# A nanobody against a DUF4242 domain: reviewing the interface edit by edit

A tryptophan on one of the target's helices was the most distinctive residue of this site, offering a broad ring to pack against and a nitrogen able to donate a hydrogen bond. The target was a DUF4242 domain-containing protein from a Dehalococcoidia bacterium, possibly one domain of the full protein, and the binder was a nanobody.

Target sequence: MGLYKVRRVVGELAQDEVDAAALRSIWCLSDYPNVTWHHSMWDKEAGELICLYEAPNEEIIREHAEAARLPCDEVREVSFIDPQEYLHG

Starting nanobody: QVQLVESGGGSVQAGGSLRLSCAASGVTLRSYNLGWFRQAPGKQREFVAAILSRGGSTYYADSVKGRFTITRDNAKNTMYLQMDSLKPEDTAVYYCNAFREIGYNKYQFYWGQGTQVTVSS

The predicted pose of the binder on its target:
């Protein structure tokens, strides 16, 4: 299991097109029980989505993207830095 | 215990219409996001249409916009897909799906068994 950044070049999209892509992504997870979609960032000016996934490997992420009809331009294993881990009450 | 059952598939000439139904038992669909997928032989399963539980917003694949209409009837615990102006490329097995969130980034999915739609030239 690793954490992956997925860059998707999507071009100019309307909100309903992004909503449909999100729904496709979630529905395809029924075939990929070891894949978790955490969050995505939508850079409207760049025409890109940056998505954060947990998965066993990069190949599974690319398979999920193909099934969901999503661009999969870059997949890289990353580490998450959470400020909450440094806040002690 | 939970079952989704598709019906209404069949063969039709190009330009014709069909109405698919997805009836649920063991669950009340009102709280679920509902959708249709299809899979042609030798191709990946693809998204067709969705209708959300909240607000009733609908979404369609570009290939079916303006021709297909998804609706839900909560009183009958059933979802429908009206397919008009059918084309041979719409030939596929059509699956209904229901999902809802059951925790942080956790989903409950139910899939139907599929119903065949064949569109002849």
């Amino acid at each position: 299991m690793g954490l992956y950044k997925v860059r998707r070049v999507v071009g100019e999209l309307a909100q309903d097109e992004v909503d449909a892509a999100a729904l496709r992504s979630i529905w395809c997870l029924s075939d990929y029980p070891n894949v978790t979609w955490h969050h995505s960032m939508w850079d409207k000016e760049a025409g890109e989505l940056i998505c954060l996934y947990e998965a066993p490997n990069e190949e599974i992420i690319r398979e999920h993207a193909e099934a969901a009809r999503l661009p999969c331009d870059e997949v890289r294993e990353v580490s998450f830095i959470d400020p909450q881990e440094y806040l002690h009450g | 215990q939970v079952q989704l059952v598709e019906s209404g598939g069949g063969s039709v000439q190009a330009g014709g219409s069909l109405r698919l139904s997805c009836a649920a038992s063991g669950v009340t669909l009102r709280s679920y996001n509902l959708g249709w997928f299809r899979q042609a032989p030798g191709k990946q399963r693809e998204f067709v249409a969705a209708i959300l539980s909240r607000g009733g917003s609908t979404y369609y694949a570009d290939s079916v916009k303006g021709r297909f209409t998804i609706t839900r009837d909560n009183a009958k615990n059933t979802m429908y897909l009206q397919m008009d102006s059918l084309k041979p490329e719409d030939t596929a097995v059509y699956y209904c799906n229901a999902f809802r969130e059951i925790g942080y980034n956790k989903y409950q999915f139910y899939w139907g068994q599929g119903t065949q739609v064949t569109v002849s030239s």

All structures and effects described here came from computational models, and none was checked by experiment. Numbering runs sequentially along each chain and follows no antibody scheme. Every edit was made in the binder and judged against the baseline, meaning the best design up to that point.

## Trial 1: position 107

The edit p.Tyr107Arg replaced a CDR3 tyrosine that rested on target Ile26 and Leu29. The arginine form of the binder was predicted to grip the target far less tightly and was dropped. It yielded no reliable binding pose. A flexible, charged side chain was probably a poor substitute for a ring over two hydrophobic residues.

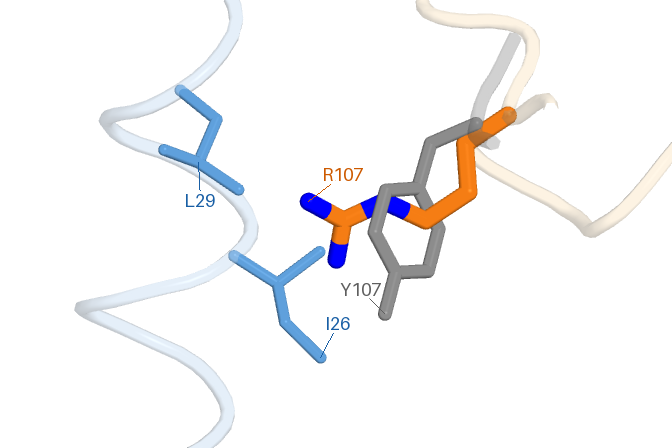
The p.Tyr107Arg variant laid onto the earlier pose near target Ile26 and Leu29, with the old side chain gray, the new one orange and target residues blue. Dashes in these pictures mark polar contacts in a single prediction; only those that persist from model to model count as bonds in the text.

## Trial 2: positions 97 and 107

Here p.Asn97His accompanied p.Tyr107Arg. In CDR3, Asn97 packed against and hydrogen-bonded to target Trp27, the helix tryptophan, while Tyr107 covered target Ile26 and Leu29. The variant was expected to bind less tightly than the baseline and was not kept. Its pose was uncertain, leaving no contacts to explain why the setback was milder than with Arg107 alone.

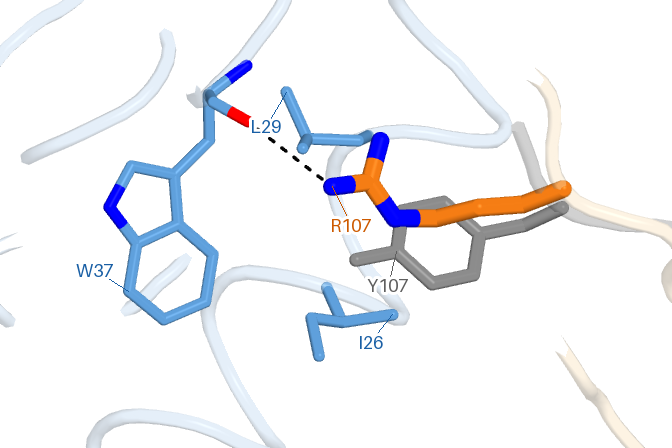
The p.Tyr107Arg edit near target Ile26, Leu29 and Trp37.

## Trial 3: positions 30 and 34

The edits p.Arg30Ser and p.Leu34Thr fell in CDR1, where binder Arg30 had no lasting target contact and Leu34 only grazed target Trp27. With this pair, the binder ended up with about the same predicted binding, so the baseline stood. Binder Ser30 remained uninvolved and Thr34 still brushed the tryptophan. Both positions seemed peripheral enough to accept smaller polar residues.

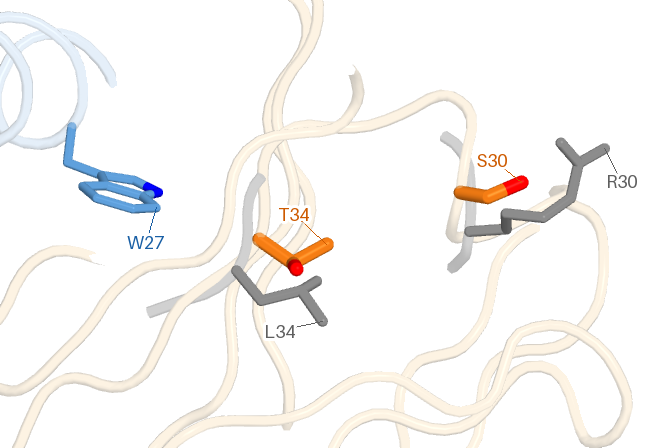
The p.Leu34Thr and p.Arg30Ser edits, shown with target Trp27.

## Trial 4: positions 52 and 105

This trial combined p.Leu52Asp with p.Asn105Phe. Leu52 in CDR2 lay against target Leu23, and Asn105 in CDR3 hydrogen-bonded to the backbone of target Trp37, on a strand. The doubly edited form was modelled as gripping less tightly and was set aside. It could not be placed reliably. Asp52 may have been repelled by nearby target Asp19, and phenylalanine had no polar group for the strand, but neither edit was isolated.

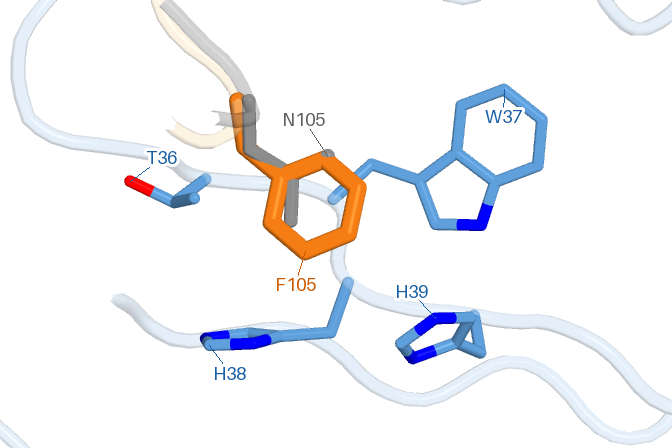
The p.Asn105Phe edit beside target Thr36, Trp37, His38 and His39.

## Trial 5: positions 52 and 109

Next came p.Leu52Ser and p.Phe109Met. Leu52 touched target Leu23, while Phe109 in CDR3 spanned target Ile26, Trp27, Leu29 and Ser30. The variant was predicted to bind less tightly than the baseline and was discarded. No dependable pose emerged. Serine offered little reach and methionine lacked a flat ring, so either could have loosened the packing.

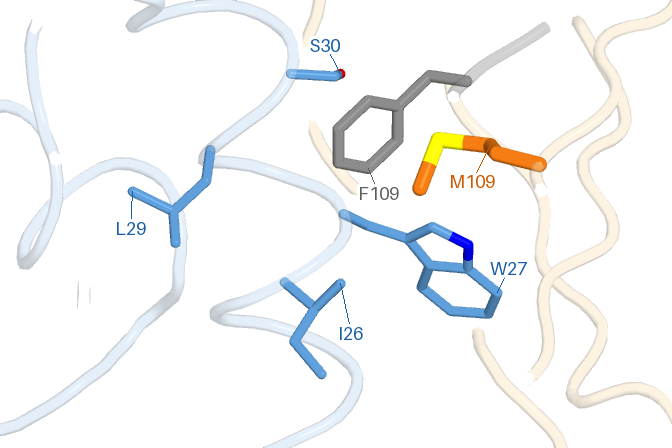
The p.Phe109Met edit with target Ile26, Trp27, Leu29 and Ser30.

## Trial 6: positions 97 and 105

The edits p.Asn97Glu and p.Asn105Ser changed two hydrogen-bonding residues, the first facing target Trp27 and the second the backbone of target Trp37. With these, the binder ended up binding better in the prediction, and both entered the baseline. Glu97 retained the bond and packing with Trp27, and Ser105 kept the backbone bond, while binder Phe47 lost its contact with Trp27. Both replacements could evidently fill the old roles, but the contacts did not explain the gain or assign it to either edit.

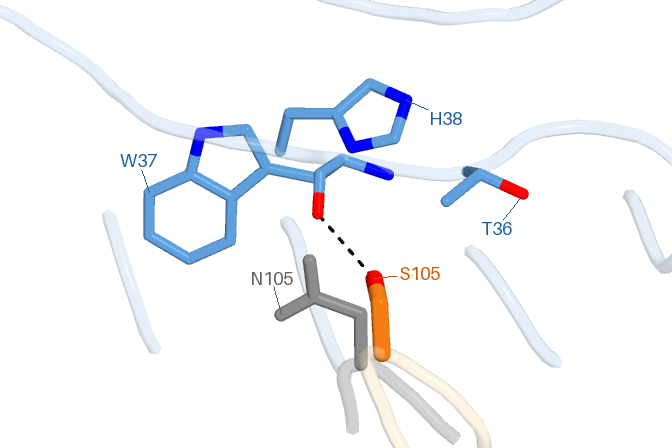
The p.Asn105Ser edit beside target Thr36, Trp37 and His38.

## Trial 7: positions 50 and 99

This trial paired p.Ala50Leu with p.Phe99Leu. Ala50 in CDR2 sat against target Trp27, and Phe99 in CDR3 bridged target Leu23, Ile26 and Trp27. The double-leucine form was predicted to grip far less tightly and was rejected. The model gave it no trustworthy placement. Although both positions stayed hydrophobic, added bulk at 50 or the missing ring at 99 may have spoiled the fit around the tryptophan.

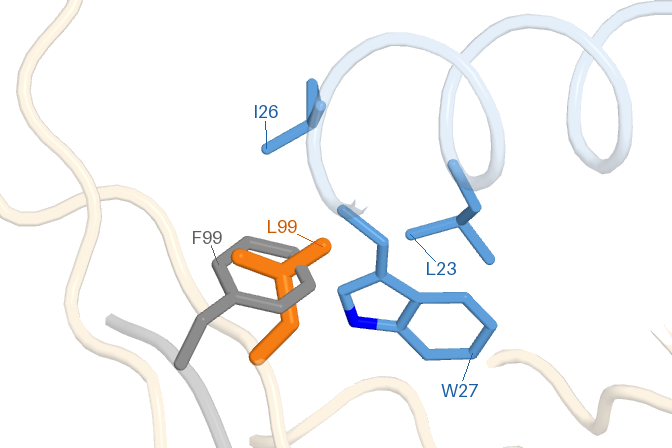
The p.Phe99Leu edit with target Leu23, Ile26 and Trp27.

## Trial 8: positions 59 and 109

Here p.Tyr59Leu was made alongside p.Phe109Trp. Tyr59 in CDR2 lay along target Asp16, Asp19 and Leu23 and hydrogen-bonded to Asp19; Phe109 covered target Ile26, Trp27, Leu29 and Ser30. The variant was expected to bind less tightly than the baseline and was not adopted.

Leu59 kept the packing and added target Ala20, but could not make the hydrogen bond. Trp109 no longer reached target Trp27. Binder Phe47 regained that tryptophan, but Glu97 lost its bond to it, Tyr104 came off target His38, and Tyr107 came off target Leu29. The larger ring may have unsettled CDR3, though the missing tyrosine hydroxyl could also have contributed.

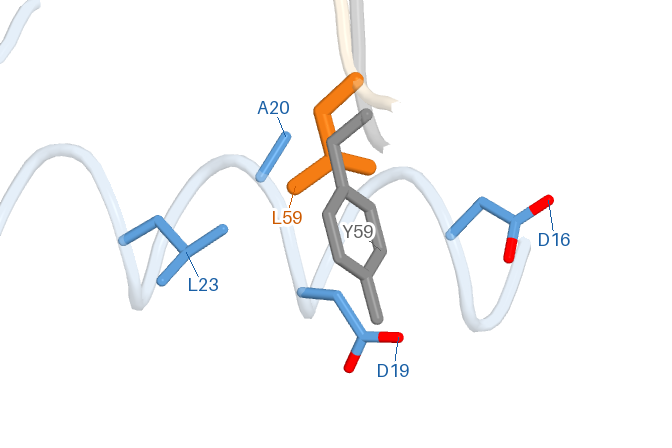
The p.Tyr59Leu edit with target Asp16, Asp19, Ala20 and Leu23.

## Trial 9: position 107

The single edit p.Tyr107Ile put a branched hydrophobic residue where tyrosine met target Ile26 and Leu29. With isoleucine, predicted binding ended up far worse, and the baseline kept its tyrosine. No convincing pose was found. Since an uncharged replacement also fared badly, the patch probably needed the ring's reach and shape as well as hydrophobicity.

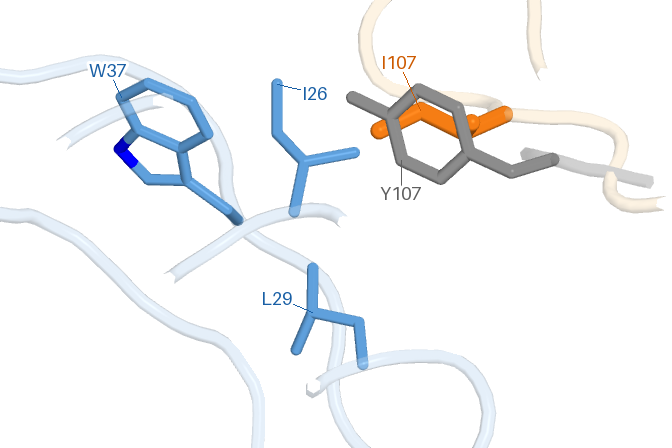
The p.Tyr107Ile edit near target Ile26, Leu29 and Trp37.

## Trial 10: position 109

The edit p.Phe109Thr replaced the ring lying across target Ile26, Trp27, Leu29 and Ser30. The threonine form was computed to grip far less tightly and was dropped. Its position on the target was unresolved. This edit isolated position 109, and suggested that a short polar side chain could not cover that stretch of helix.

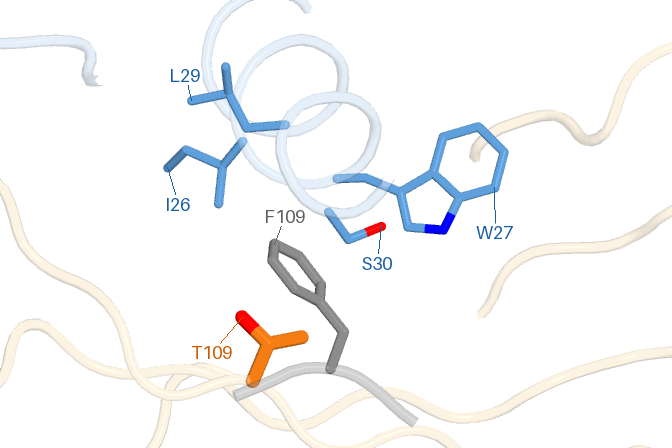
The p.Phe109Thr edit with target Ile26, Trp27, Leu29 and Ser30.

## Trial 11: positions 50 and 109

The edits p.Ala50Gly and p.Phe109Asn changed two neighbours of target Trp27, with Phe109 also touching target Ile26, Leu29 and Ser30. The variant was predicted to bind far less tightly than the baseline and was discarded. It had no reliable pose. Losing the ring was plausibly enough, as with threonine, so the cost of removing the alanine methyl remained unknown.

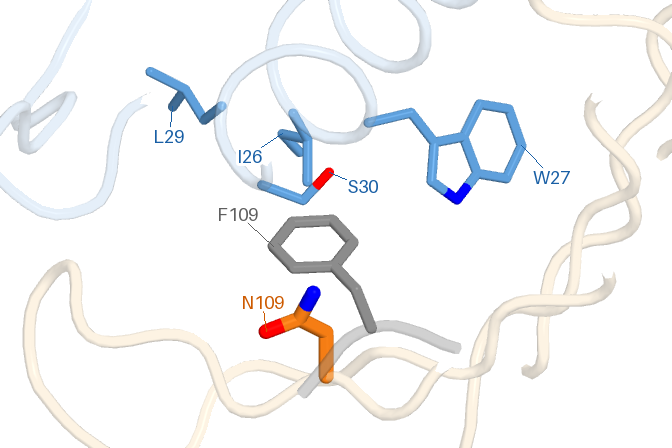
The p.Phe109Asn edit with target Ile26, Trp27, Leu29 and Ser30.

## Trial 12: positions 31 and 52

This trial joined p.Ser31Asp to p.Leu52Arg. Ser31 in CDR1 had no persistent target contact, and Leu52 packed against target Leu23. With this pair, the binder ended up with better predicted binding, and both edits were carried forward. Binder Asp31 made no stable contact either, Arg52 lightly touched target Asp19 and Leu23, and binder Tyr59 extended its packing to target Ala20. A positive charge may have suited the acidic end of the helix, but no salt bridge appeared there and the edits were not separated.

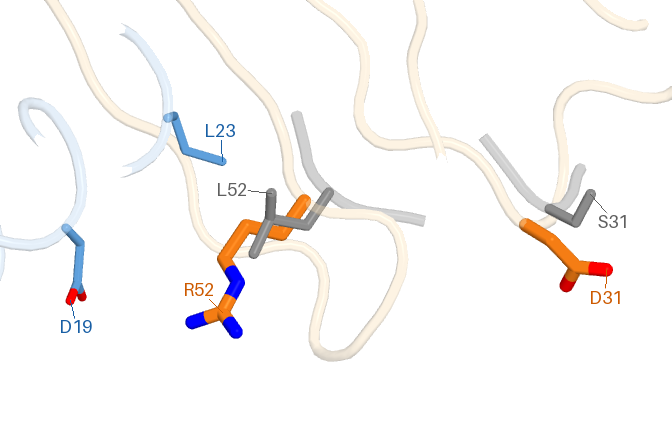
The p.Leu52Arg and p.Ser31Asp edits, shown with target Asp19 and Leu23.

## Trial 13: position 107

The edit p.Tyr107Thr changed the residue covering target Ile26 and Leu29. The threonine form was predicted to grip far less tightly and was not kept. It could not be positioned with confidence. Charged, aliphatic and small polar replacements had now each fared badly alone, pointing to the aromatic side chain as the likely requirement.

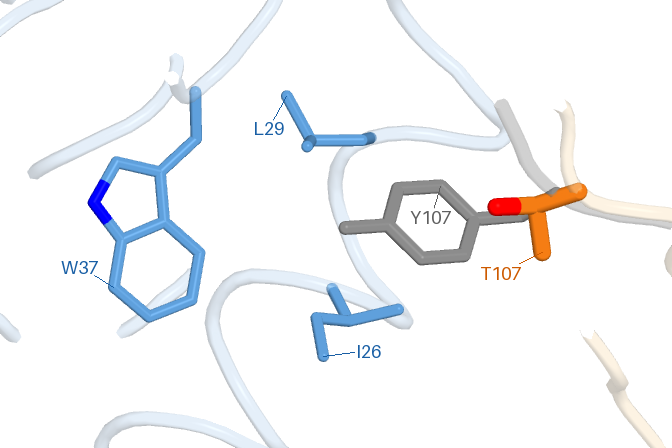
The p.Tyr107Thr edit near target Ile26, Leu29 and Trp37.

## Trial 14: positions 59 and 109

Here p.Tyr59Arg accompanied p.Phe109Ile. Tyr59 lay on target Asp16, Asp19, Ala20 and Leu23, bonding to Asp19, and Phe109 spanned target Ile26, Trp27, Leu29 and Ser30. The variant was expected to bind far less tightly than the baseline and was rejected. Its pose was unreliable. Any attraction between arginine and the target's aspartates apparently did not offset the removal of two rings, whose separate costs were unclear.

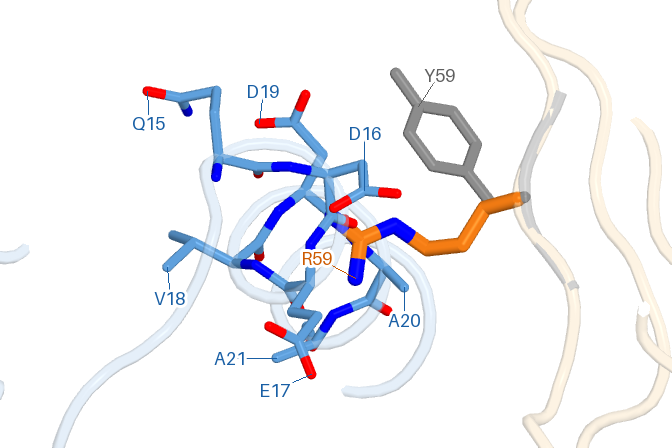
The p.Tyr59Arg variant laid onto the earlier pose, beside target residues Gln15 through Ala21.

## Trial 15: positions 34 and 52

The edits p.Leu34Ser and p.Arg52Lys altered two light contacts: Leu34 with target Trp27, and Arg52 with target Asp19 and Leu23. With these, the binder ended up binding worse in the model, so the baseline stayed. Ser34 still grazed Trp27, but Lys52 brushed only Leu23. Binder Asn33 gained packing on target Leu23, and Phe47 on target Trp27. Arginine's broader, longer-reaching tip may have mattered beyond its charge, although Ser34 could equally have been responsible.

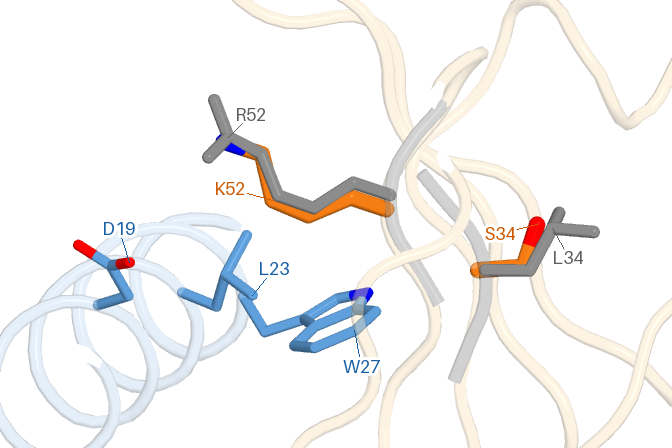
The p.Arg52Lys and p.Leu34Ser edits with target Asp19, Leu23 and Trp27.

## Trial 16: position 97

The edit p.Glu97Thr replaced a glutamate that, in the current baseline, packed against target Trp27 without a hydrogen bond. The threonine form was predicted to grip far more tightly and became the baseline. Thr97 both packed against the tryptophan and bonded to it, and binder Trp111 gained packing on the same ring. A compact, neutral side chain probably supplied the bond without burying a charge, while leaving room for its neighbours.

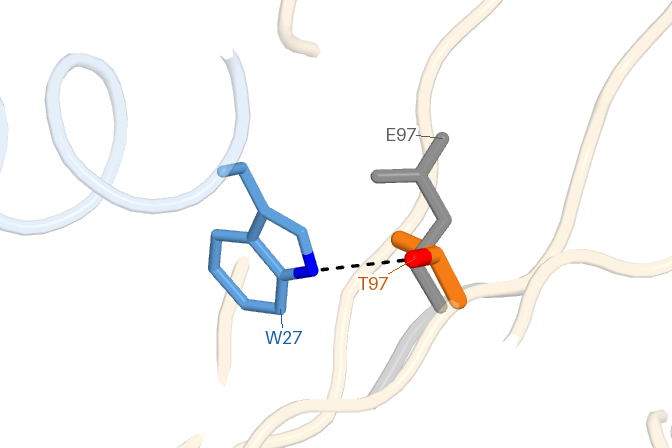
The p.Glu97Thr edit beside target Trp27.

## Trial 17: positions 50 and 107

This trial combined p.Ala50Val, at a contact with target Trp27, and p.Tyr107Ile, at the contact with target Ile26 and Leu29. The variant was predicted to bind far less tightly than the baseline and was set aside. No credible pose resulted. Ile107 had already caused a large setback alone, so little could be inferred about valine.

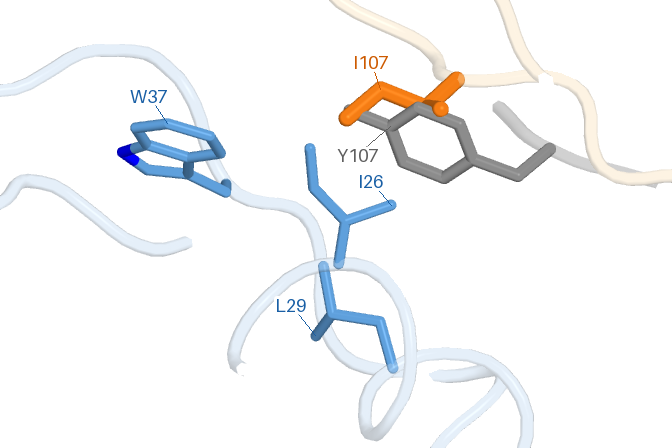
The p.Tyr107Ile edit near target Ile26, Leu29 and Trp37.

## Trial 18: positions 97 and 109

The edits p.Thr97Tyr and p.Phe109Trp enlarged two CDR3 residues. Thr97 bonded to and packed against target Trp27, and Phe109 touched target Ile26, Trp27, Leu29 and Ser30. With both, predicted binding ended up far worse, and neither was retained. The complex could not be modelled confidently. Two larger side chains may have crowded the space around the target tryptophan.

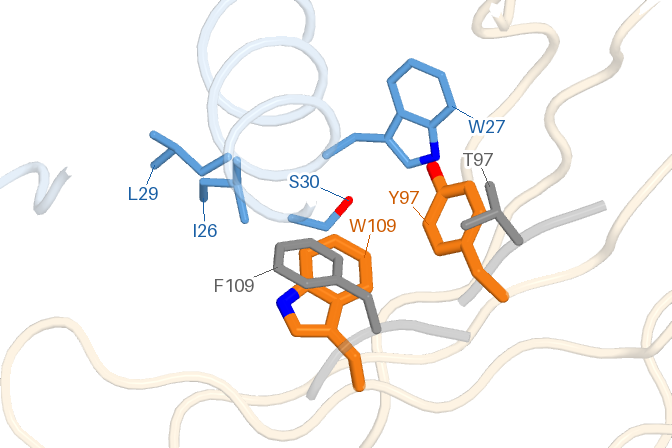
The p.Phe109Trp and p.Thr97Tyr edits with target Ile26, Trp27, Leu29 and Ser30.

## Trial 19: positions 35 and 109

Here p.Gly35Met was paired with p.Phe109Asn. Gly35 in CDR1 only skimmed target Trp27, whereas Phe109 rested on target Ile26, Trp27, Leu29 and Ser30. This form was computed to grip far less tightly and was dropped.

Met35 packed against target Leu23 and Trp27, but Asn109 contacted only target Ser30, through packing and a hydrogen bond. Binder Arg45 lost its salt bridge to target Asp31, Ala50 came off target Trp27, and Trp111 lost its bond to target Ser30. Binder Asp62 also approached the like-charged target Glu17. The new contacts apparently could not make up for the missing ring and a shifted interface.

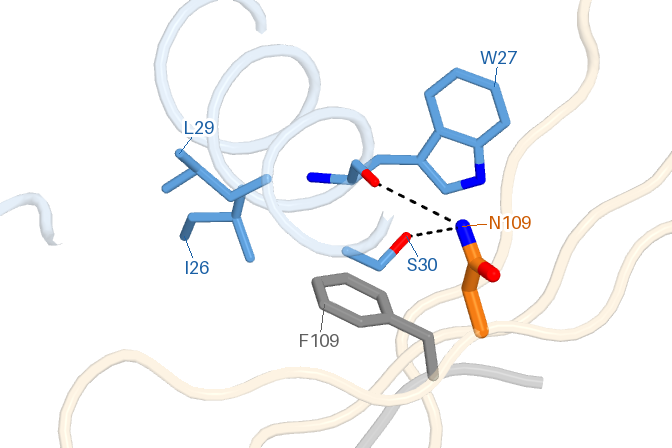
The p.Phe109Asn edit with target Ile26, Trp27, Leu29 and Ser30.

## The resulting design

The best design came from trial 16 and differed from the start by p.Ser31Asp, p.Leu52Arg, p.Asn97Thr and p.Asn105Ser. It was predicted to bind far better than the starting nanobody, with a confidently modelled interface.

Final sequence: QVQLVESGGGSVQAGGSLRLSCAASGVTLRDYNLGWFRQAPGKQREFVAAIRSRGGSTYYADSVKGRFTITRDNAKNTMYLQMDSLKPEDTAVYYCTAFREIGYSKYQFYWGQGTQVTVSS

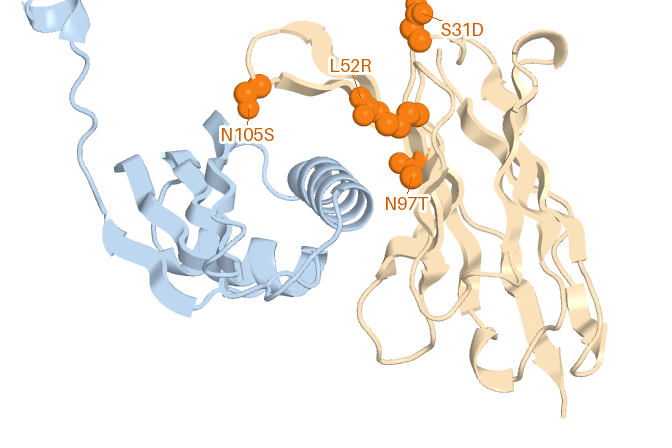
The whole final complex, with the target pale blue, the binder pale orange and side chains that differ from the start as orange spheres.

## What the target wanted

The predictions favored a close-fitting enclosure around target Trp27, formed by binder Phe37, Ala50, Thr97, Phe99, Phe109 and Trp111. The clearest gain came from threonine at 97, a small, neutral hydrogen-bond partner. Along the same helix, the models favored Tyr107 over target Ile26 and Leu29, and Phe109 across Ile26, Trp27, Leu29 and Ser30. Keeping Ala50 and Phe99 also looked prudent, though they were changed only in pairs.

Toward the helix's acidic end, the preferred design used Tyr59 to pack and to bond with target Asp19, and Arg52 to rest on target Leu23. At the strand, Ser105 bonded to the backbone of target Trp37 and Tyr104 engaged target His38. The binder's framework supplied salt bridges, from Arg45 to target Asp31 and from Glu46 to target Arg69, which no edit tested directly.

The predictions argued most strongly against giving up the rings at binder positions 107 and 109, and more tentatively against adding bulk at 50, 97 or 109. Binder positions 30 and 34 appeared more forgiving, at least of serine and threonine respectively.